Client: The target is a transporter from Gammaproteobacteria, or possibly one domain of it: MRCTALLLSLVFSTAASAQEDAPPELAFDRPGIGFAASTLPRGGVALEAGLPSFSRDRDADGVLSTQYSADLALRIGVAGNVELQAFTSPWNHLRVAPRDAPTARSRGAGDLGIGLKVALPLPSDRHAVALLATTTFATGSRDFSEGATQYALGASYEYEVSDRWTGALYANVTRGGSEDSVTWAPSLSFAATDTVSTYLEAGFTHTDGEASSRIAGAGITWMASPTVQLDASFDVGLDDDSPDTQAGLGVSVYFN

The starting minibinder is: MSYYDQYLYMKHRGGYRPLSISAIKDILQIRESGNKVYVITKKHLYFFRNGKLRYELEVDADN

The two are predicted to dock like this:
């Protein structure tokens, strides 16, 4: 079975049945490192999928690791500035190819997480801030699970520089198991047309007991309808603990 | 979740599994580099990071 093509076809079929009435300020969390500094309106629902996500890394000993994943996130607006989330990676495929040794593979589901996003009331339309608290449970297959409950608190700030340019800063702290991490990620977005946007981003992660991770990348979004977004993105690593290449294709659908 | 979060999952986060290298039978190769150890047998590739088993992958059956 060609999983990527089948999954995309299934998501497109679902999108065709979605509500056509979009709120004026609809923002999906995909793509990119952070999340939108806004919540869905009360009663609004979004389903956001990565189909596929891709990561590739070759270490100093020439061992090549490649992972394909499917990602799903469900977002539900429960008040004017409060949103609930559920997310998981239901399908993951890891390939490890050492030099001069046979290739090895693993497949499985990732952990299930839940989240609460709150948009902070601000006096200016040019500034937006949202906080996201998440808990991720060790429900996945052993190779694709944290093995312990994880807790995270994230913040996203967006500043509308002009009608077409938005700057953003994302930060996240994650705690669980024996390792804690901190991520921050600046980005700059450009509304090229009424339906097409592009962005540049960088990501910086520090994890206890590991070398820092640094990446940079770009993406594009297309509102194929008022309630459906398509996206494509890629990132490259800048140090030893960063992937050589990451890429993704996604689809996000809003309905009410 | 972003694919950057999945990369962090692949590299830095993962379940602890209580399997020591001494329990692995019929080892063909061991490769060590810094905090990483790959143990290769006929059927599996075991990847350890910082002394903890991170992955147990199945070696491809096709030659």
């Amino acid at each position: 079975m060609r999983c990527t093509a089948l999954l995309l076809s299934l998501v497109f079929s679902t999108a065709a049945s979605a509500q056509e009435d979009a709120p004026p300020e609809l923002a999906f969390d995909r793509p990119g490192i952070g999340f939108a500094a806004s919540t869905l309106p009360r009663g609004g629902v979004a389903l956001e999928a990565g189909l596929p996500s891709f990561s590739r890394d070759r270490d100093a000993d020439g061992v090549l690791s490649t992972q394909y994943s499917a990602d799903l996130a469900l977002r539900i607006g429960v008040a004017g500035n409060v949103e609930l989330q559920a997310f998981t990676s239901p399908w993951n495929h890891l390939r490890v190819a050492p030099r001069d040794a046979p290739t090895a593979r693993s497949r499985g589901a990732g952990d299930l997480g839940i989240g609460l996003k709150v948009a902070l009331p601000l006096p200016s339309d040019r500034h937006a801030v949202a906080l996201l608290a998440t808990t991720t449970f060790a429900t996945g297959s052993r190779d694709f699970s944290e093995g312990a409950t994880q807790y995270a608190l994230g913040a996203s700030y967006e500043y509308e520089v002009s009608d077409r340019w938005t700057g953003a800063l994302y930060a996240n702290v994650t705690r669980g198991g024996s390792e804690d991490s901190v991520t921050w990620a600046p980005s700059l977005s450009f509304a090229a047309t009424d339906t097409v946007s592009t962005y540049l981003e960088a990501g910086f992660t520090h994890t206890d007991g590991e070398a820092s991770s640094r990446i940079a990348g770009a993406g594009i979004t297309w509102m194929a309808s008022p309630t459906v977004q398509l996206d494509a993105s890629f990132d490259v690593g800048l140090d030893d603990d960063s992937p050589d290449t990451q890429a993704g294709l996604g689809v996000s659908v809003y309905f009410n | 979740m972003s694919y950057y979060d999945q990369y962090l999952y692949m590299k830095h986060r993962g379940g602890y599994r209580p399997l020591s290298i001494s329990a692995i039978k019929d080892i063909l190769q061991i490769r060590e580099s810094g905090n990483k150890v790959y143990v290769i047998t006929k059927k599996h590739l075991y990847f350890f990071r910082n002394g903890k088993l991170r992955y147990e992958l199945e070696v491809d059956a096709d030659n």

Consultant: The structures and binding effects here, however plausible, are predictions rather than measurements.

Client: The first mutant changes binder arginine 31 to threonine and aspartate 60 to tyrosine. Arg31 hydrogen-bonds to the backbone of target Arg99, and Asp60 contacts target Thr103 and forms a salt bridge with Arg105. Does this bring stronger binding?

Consultant: No, predicted binding weakens. Thr31 has no steady contact, and Tyr60 still meets both target residues but cannot pair charges with Arg105. Either loss could be responsible.

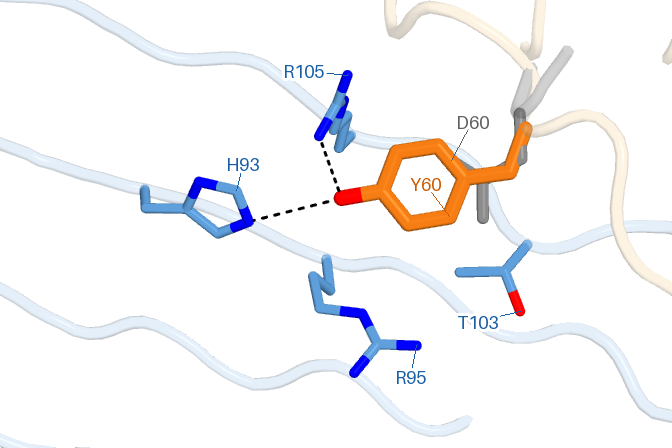
Aspartate 60 to tyrosine near target Thr103 and Arg105, with the old side chain gray, the new one orange and target residues blue. The close-ups each come from a single predicted structure, whose polar contacts are dashed; only those that persist from model to model count as bonds in the text.

Client: Tyr7, in the binder's helix, rests against target Pro243. Is the tyrosine 7 to arginine mutant worse than its parent, the best design so far?

Consultant: No, they are predicted to be comparable. The binder shifts, Arg7 only grazes target Gln246, and binder Gln29 gains a hydrogen bond, which may compensate. The parent stays.

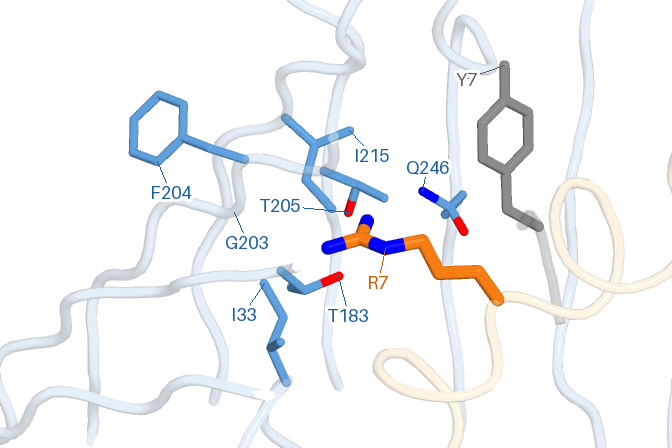
Tyrosine 7 to arginine, with target Ile215 and Gln246.

Client: In that helix, Gln6 hydrogen-bonds to target Asp71 and Tyr9 lies against target Glu146. Do glutamine 6 to arginine and tyrosine 9 to asparagine enhance binding?

Consultant: Yes, in the model, and this becomes the parent. The binder repositions, with Arg6 lightly touching target Asp71, Phe87 and Ser89, and Asn9 lacking a steady partner. A positive charge near Asp71 may help, but these sparse contacts don't explain the gain.

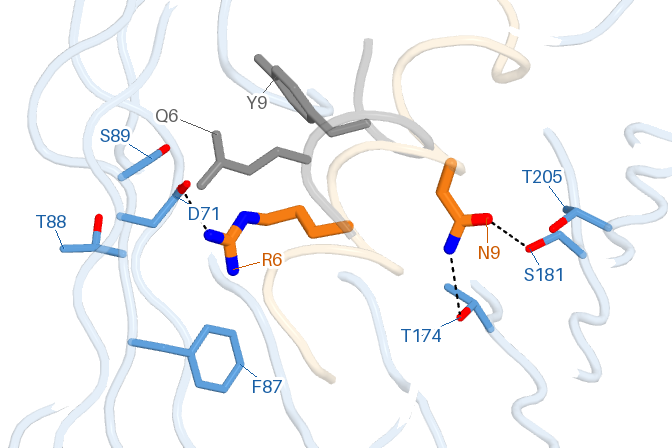
Glutamine 6 to arginine and tyrosine 9 to asparagine near target Asp71, Phe87 and Ser89, with the old binder overlaid on the new pose.

Client: Binder Met10 has no steady target contact. Does methionine 10 to leucine favour or disfavour binding?

Consultant: It is predicted to do neither. The pose moves and Leu10 just brushes target Gln246, so apparently little is gained or lost. Methionine stays.

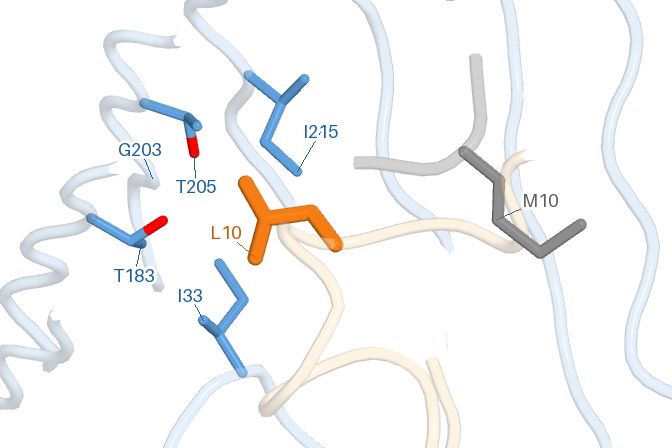
Methionine 10 to leucine, with target Ile33, Thr205 and Ile215 and the old binder overlaid on the new pose.

Client: The binder's loop residue Arg17 lies against target Arg142 and pairs with Asp143. Its strand residue Leu45 sits against target Val96, Pro98 and Ala104. Are arginine 17 to leucine and leucine 45 to alanine tolerated?

Consultant: No, predicted affinity is lost. Leu17 still touches Arg142 but gives up the salt bridge, Ala45 scarcely reaches Ala104, and binder Leu57 loses some packing. Both the missing charge and the thinner hydrophobic cover could matter.

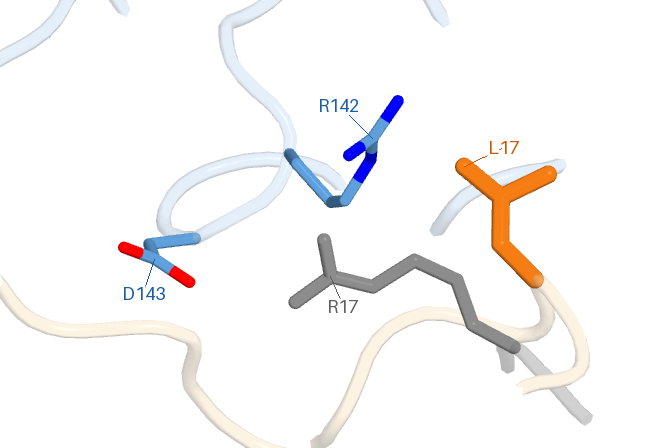
Arginine 17 to leucine beside target Arg142 and Asp143.

Client: Binder Asp5 hydrogen-bonds to target Tyr170, while Leu57 nestles among target Leu94, Val96 and residues 104 to 106. Any benefit from aspartate 5 to glutamate with leucine 57 to phenylalanine?

Consultant: None, the pair is a large predicted liability. The mutant cannot be placed reliably on the target. An aromatic ring may overcrowd the leucine's site, though the longer acid at position 5 could also contribute.

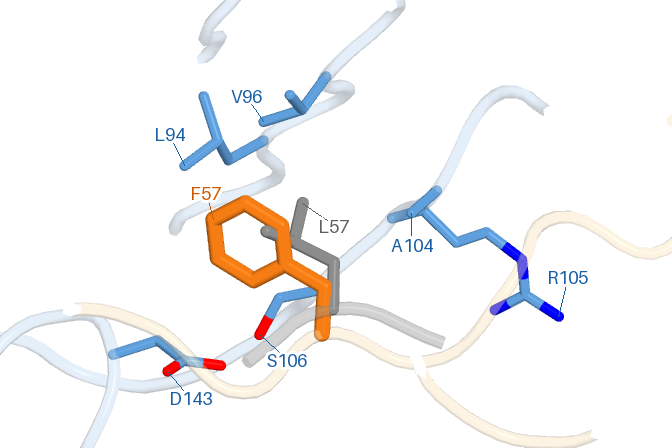
Leucine 57 to phenylalanine, with target Leu94, Val96 and Ala104.

Client: Binder Tyr16 grazes target Glu146, and Arg17 contacts target Arg142 and Asp143. Do tyrosine 16 to glutamate and arginine 17 to threonine strengthen binding?

Consultant: No, computed binding weakens. Glu16 gains a salt bridge to Arg142, but Thr17 loses the one to Asp143. Both mutants lacking Arg17 fare worse, suggesting that pairing matters, although each carries a second replacement.

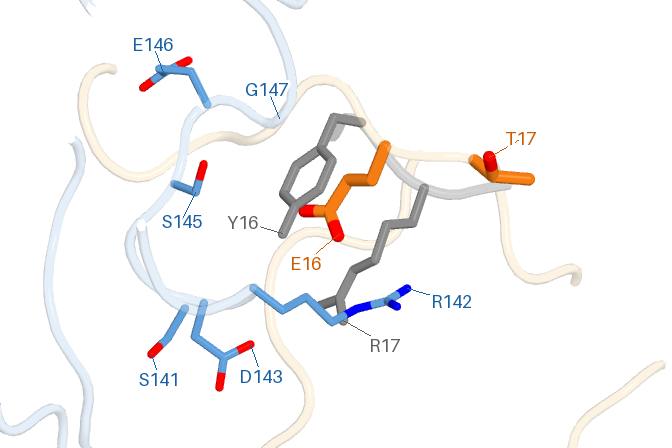
Tyrosine 16 to glutamate and arginine 17 to threonine near target Arg142, Asp143 and Glu146.

Client: In this parent, the helix residue Tyr3 only skims target Arg30, Ser53, Asp71 and Ala247. Is the tyrosine 3 to arginine mutant worse?

Consultant: No, it is predicted to be better, and becomes the parent. In a shifted pose, Arg3 forms a salt bridge with target Asp235, hydrogen-bonds to Ser233 and lies against Ser53 and Ala247. These contacts probably outweigh repulsion from nearby target Arg30.

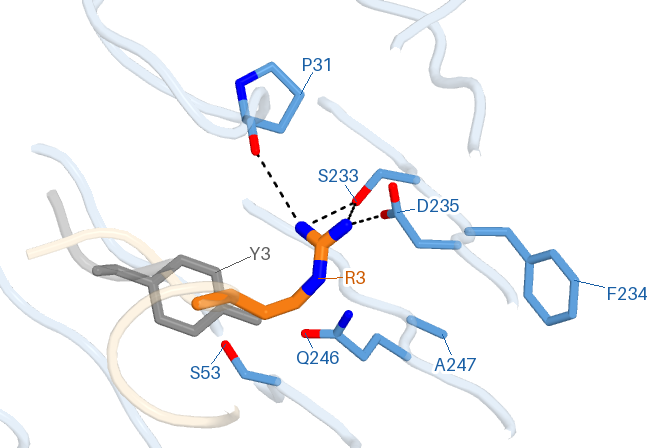
Tyrosine 3 to arginine near target Ser53, Ser233 and Asp235, with the old binder overlaid on the new pose.

Client: Binder Arg3 now holds target Asp235, and Leu45 covers target Val96, Pro98 and Ala104. Do arginine 3 to histidine and leucine 45 to arginine enhance binding?

Consultant: No, they sharply reduce predicted binding, and no trustworthy pose emerges. Histidine is shorter and mostly uncharged, while arginine brings charge to a hydrophobic patch, so both ends of the interface may suffer.

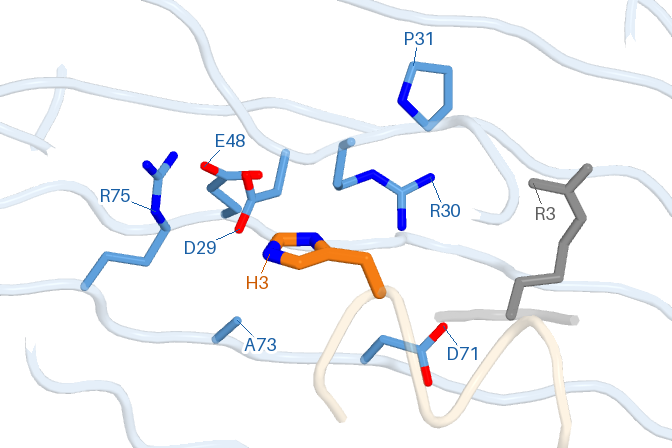
Arginine 3 to histidine near target Arg30, Glu48 and Asp71, with the mutant overlaid on the earlier pose.

Client: In the helix, Leu8 touches target Thr205 and Asn9 touches target Glu146. How do leucine 8 to phenylalanine and asparagine 9 to aspartate affect binding?

Consultant: They disfavour it in the model. Phe8 adds contact with target Thr183, but Asp9 leaves Glu146 and barely reaches target Ser55. Repulsion between the two acids is plausible, though the ring's effect cannot be separated out.

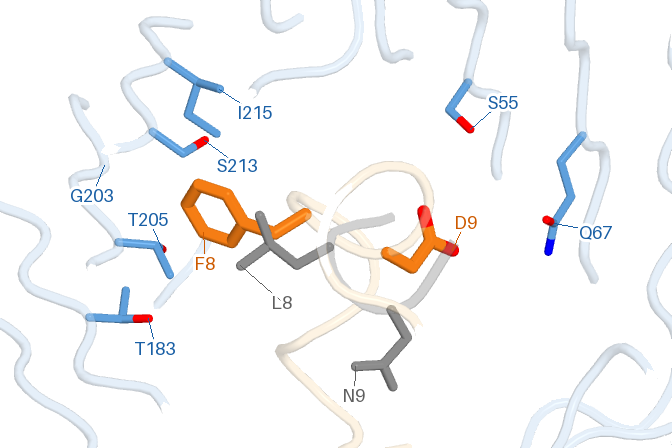
Leucine 8 to phenylalanine and asparagine 9 to aspartate, with target Ser55, Thr183 and Thr205.

Client: Binder Arg6 now pairs with target Asp71 and touches Ser89, while loop residue Asn50 brushes target Glu179 and Glu210. Are arginine 6 to valine and asparagine 50 to glutamate tolerated?

Consultant: Yes, with predicted affinity about unchanged. Val6 trades the salt bridge for packing against target Gln67, and Glu50 sits near the like-charged Glu210. New contacts from binder Tyr7 may offset those costs. The parent stays.

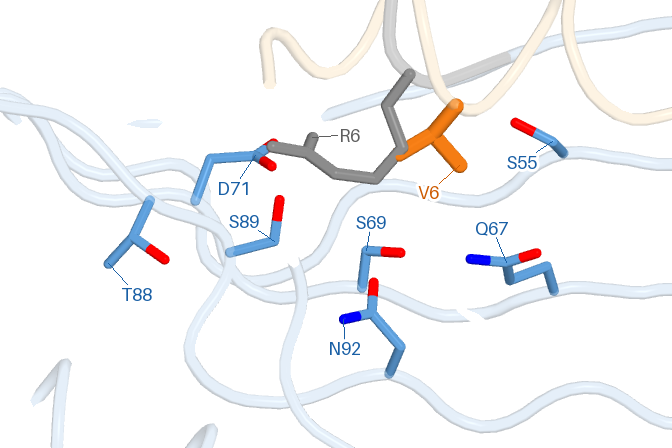
Arginine 6 to valine near target Gln67, Asp71 and Ser89.

Client: Binder Leu8 rests on target Thr205, and Glu32, in the first strand, grazes target Asp61. Any benefit from leucine 8 to isoleucine with glutamate 32 to valine?

Consultant: Yes, a predicted benefit, making this the parent. Ile8 keeps the Thr205 contact, Val32 has no steady partner, and binder Tyr4, Tyr7 and Met10 gain packing. The helix may seat better, or removing an acid near Asp61 may help; neither replacement can claim sole credit.

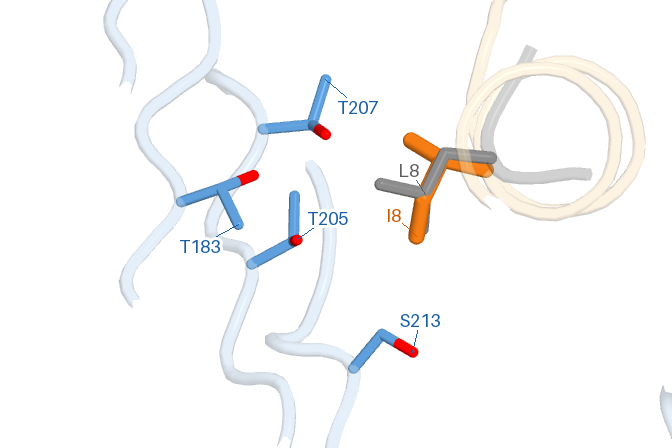
Leucine 8 to isoleucine near target Thr183, Thr205 and Thr207.

Client: In the helix, Arg3 pairs with target Asp235, and Lys11 with target Asp57 and Asp244. Do arginine 3 to tyrosine and lysine 11 to phenylalanine give stronger binding?

Consultant: No, modelled binding weakens. Tyr3 lies against target Arg30, and Phe11 against target Ser55, Ser65 and Pro243. Aromatic packing seems a poor exchange for the salt bridges.

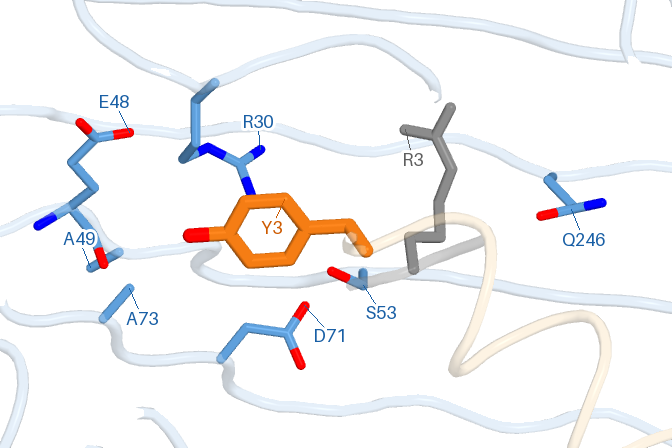
Arginine 3 to tyrosine near target Arg30, Ser53 and Asp71.

Client: Binder Met10 now lies across target Ser55, Arg56, Asp57 and Ser65. Is methionine 10 to leucine worse than this parent?

Consultant: Yes, it is predicted to be worse. Leu10 meets target Phe144 instead, and binder Arg13 loses its salt bridge to target Glu179. The same replacement is neutral when Met10 has no steady partner, so its flexible, unbranched chain probably matters only once it engages this strand surface.

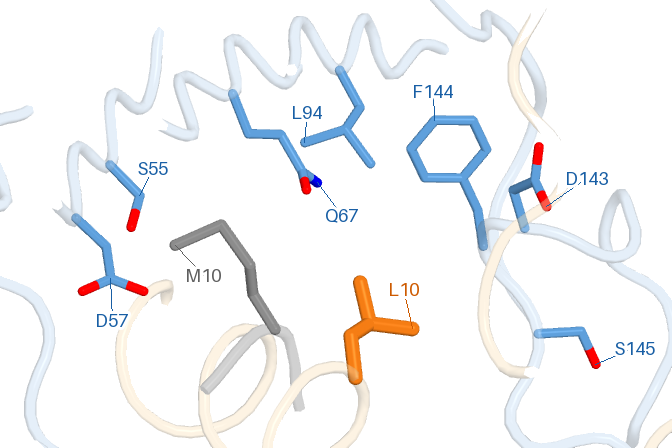
Methionine 10 to leucine, with target Ser55, Asp57 and Phe144.

Client: Binder Lys11 bridges target Asp57 and Asp244. Does lysine 11 to phenylalanine alone enhance binding?

Consultant: No, it probably reduces binding, though this prediction is less certain. Phe11 touches target Asp57 and Pro243 but cannot balance the acids' charge, and binder Asn9 loses its hydrogen bond to target Glu146.

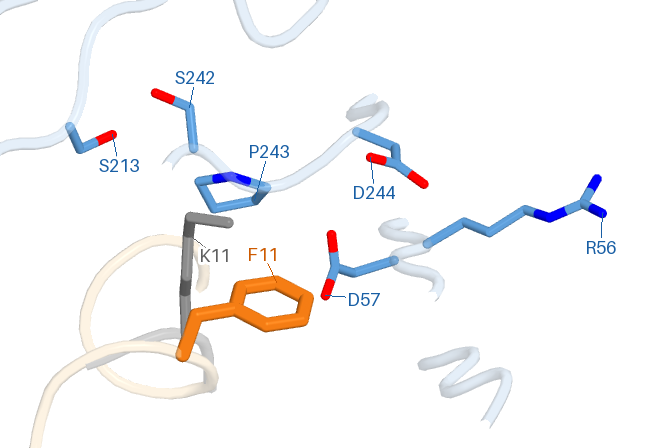
Lysine 11 to phenylalanine near target Asp57, Pro243 and Asp244.

Client: Binder Arg3 bonds to target Ser233 and Asp235, while strand residue Glu58 pairs backbone to backbone with target Arg105. Do arginine 3 to tyrosine and glutamate 58 to aspartate favour binding?

Consultant: They are predicted to disfavour it strongly. Tyr3 lies against target Arg30 and Asp71, while Asp58 keeps the backbone bond. Losing Arg3 likely hurts, but aspartate also suits strands poorly and may add to the damage.

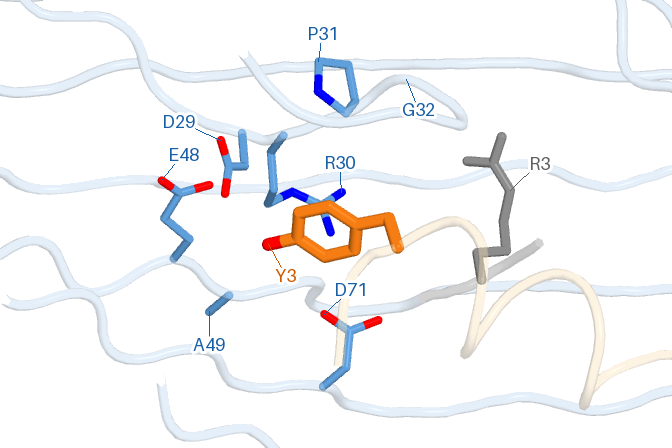
Arginine 3 to tyrosine near target Arg30 and Asp71, with the old binder overlaid on the new pose.

Client: Next to Glu58 and its backbone bond to target Arg105, binder Val59 rests on target Pro102. Are glutamate 58 to arginine and valine 59 to threonine tolerated?

Consultant: No, much predicted affinity is lost. The backbone bond survives, but Thr59 only skims target Pro102, Thr103 and Ala104, and several helix contacts disappear. Weaker hydrophobic packing or added positive charge near Arg105 could contribute, though the contacts don't explain so large a drop.

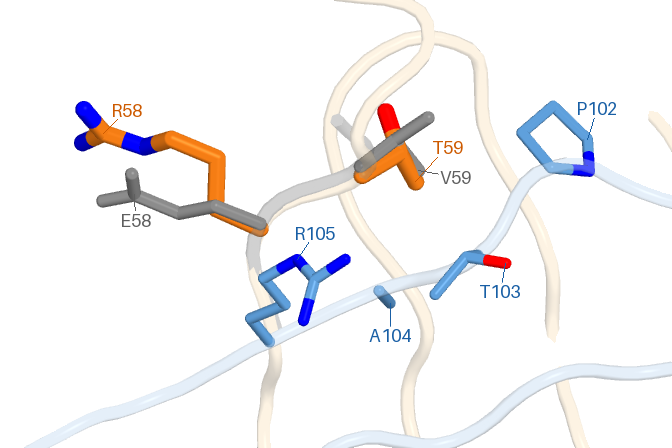
Glutamate 58 to arginine and valine 59 to threonine beside target Pro102, Thr103, Ala104 and Arg105.

Client: Which design is best overall?

Consultant: The current parent, carrying Arg3, Arg6, Ile8, Asn9 and Val32. It has a confidently modelled interface and is predicted to bind far better than the start: MSRYDRYINMKHRGGYRPLSISAIKDILQIRVSGNKVYVITKKHLYFFRNGKLRYELEVDADN

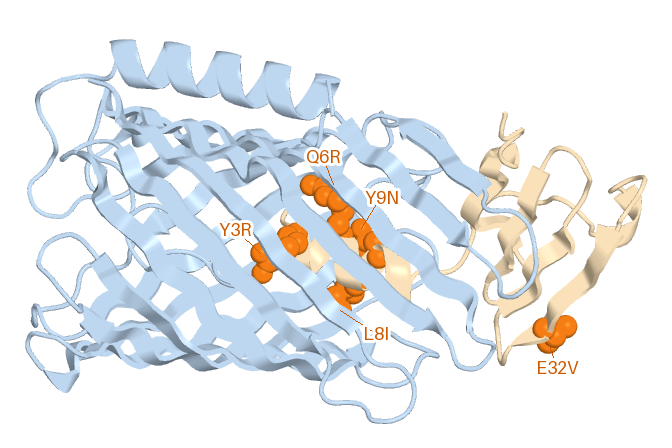
The final complex, with the target pale blue, the binder pale orange and side chains that differ from the start as orange spheres.

Client: What does this target want from a binder?

Consultant: The predictions favour a helix that offers positive charges to the target's acids: most clearly Arg3 for Asp235, and probably Lys11 for Asp57 and Asp244. Arg6 pairs with target Asp71 but seems replaceable. Binder Tyr4, Tyr7, Ile8 and flexible Met10 supply packing, while neutral Asn9 meets target Glu146 and loop residue Arg17 reaches target Asp143.

On the binder's strands, they favour aliphatic Leu45, Leu57 and Val59 against the patch formed by target Leu94, Val96, Pro98, Pro102 and Ala104, with Glu58 and Asp60 bonding along the target's backbone and Asp60 pairing with Arg105.

They argue against aromatics at binder positions 3 and 11, and leucine at 10 once the helix is seated. Judging only from paired replacements, also avoid an acid at 9, losing Arg17, a small or charged residue at 45, extra bulk at 57 and changes at 58 to 60.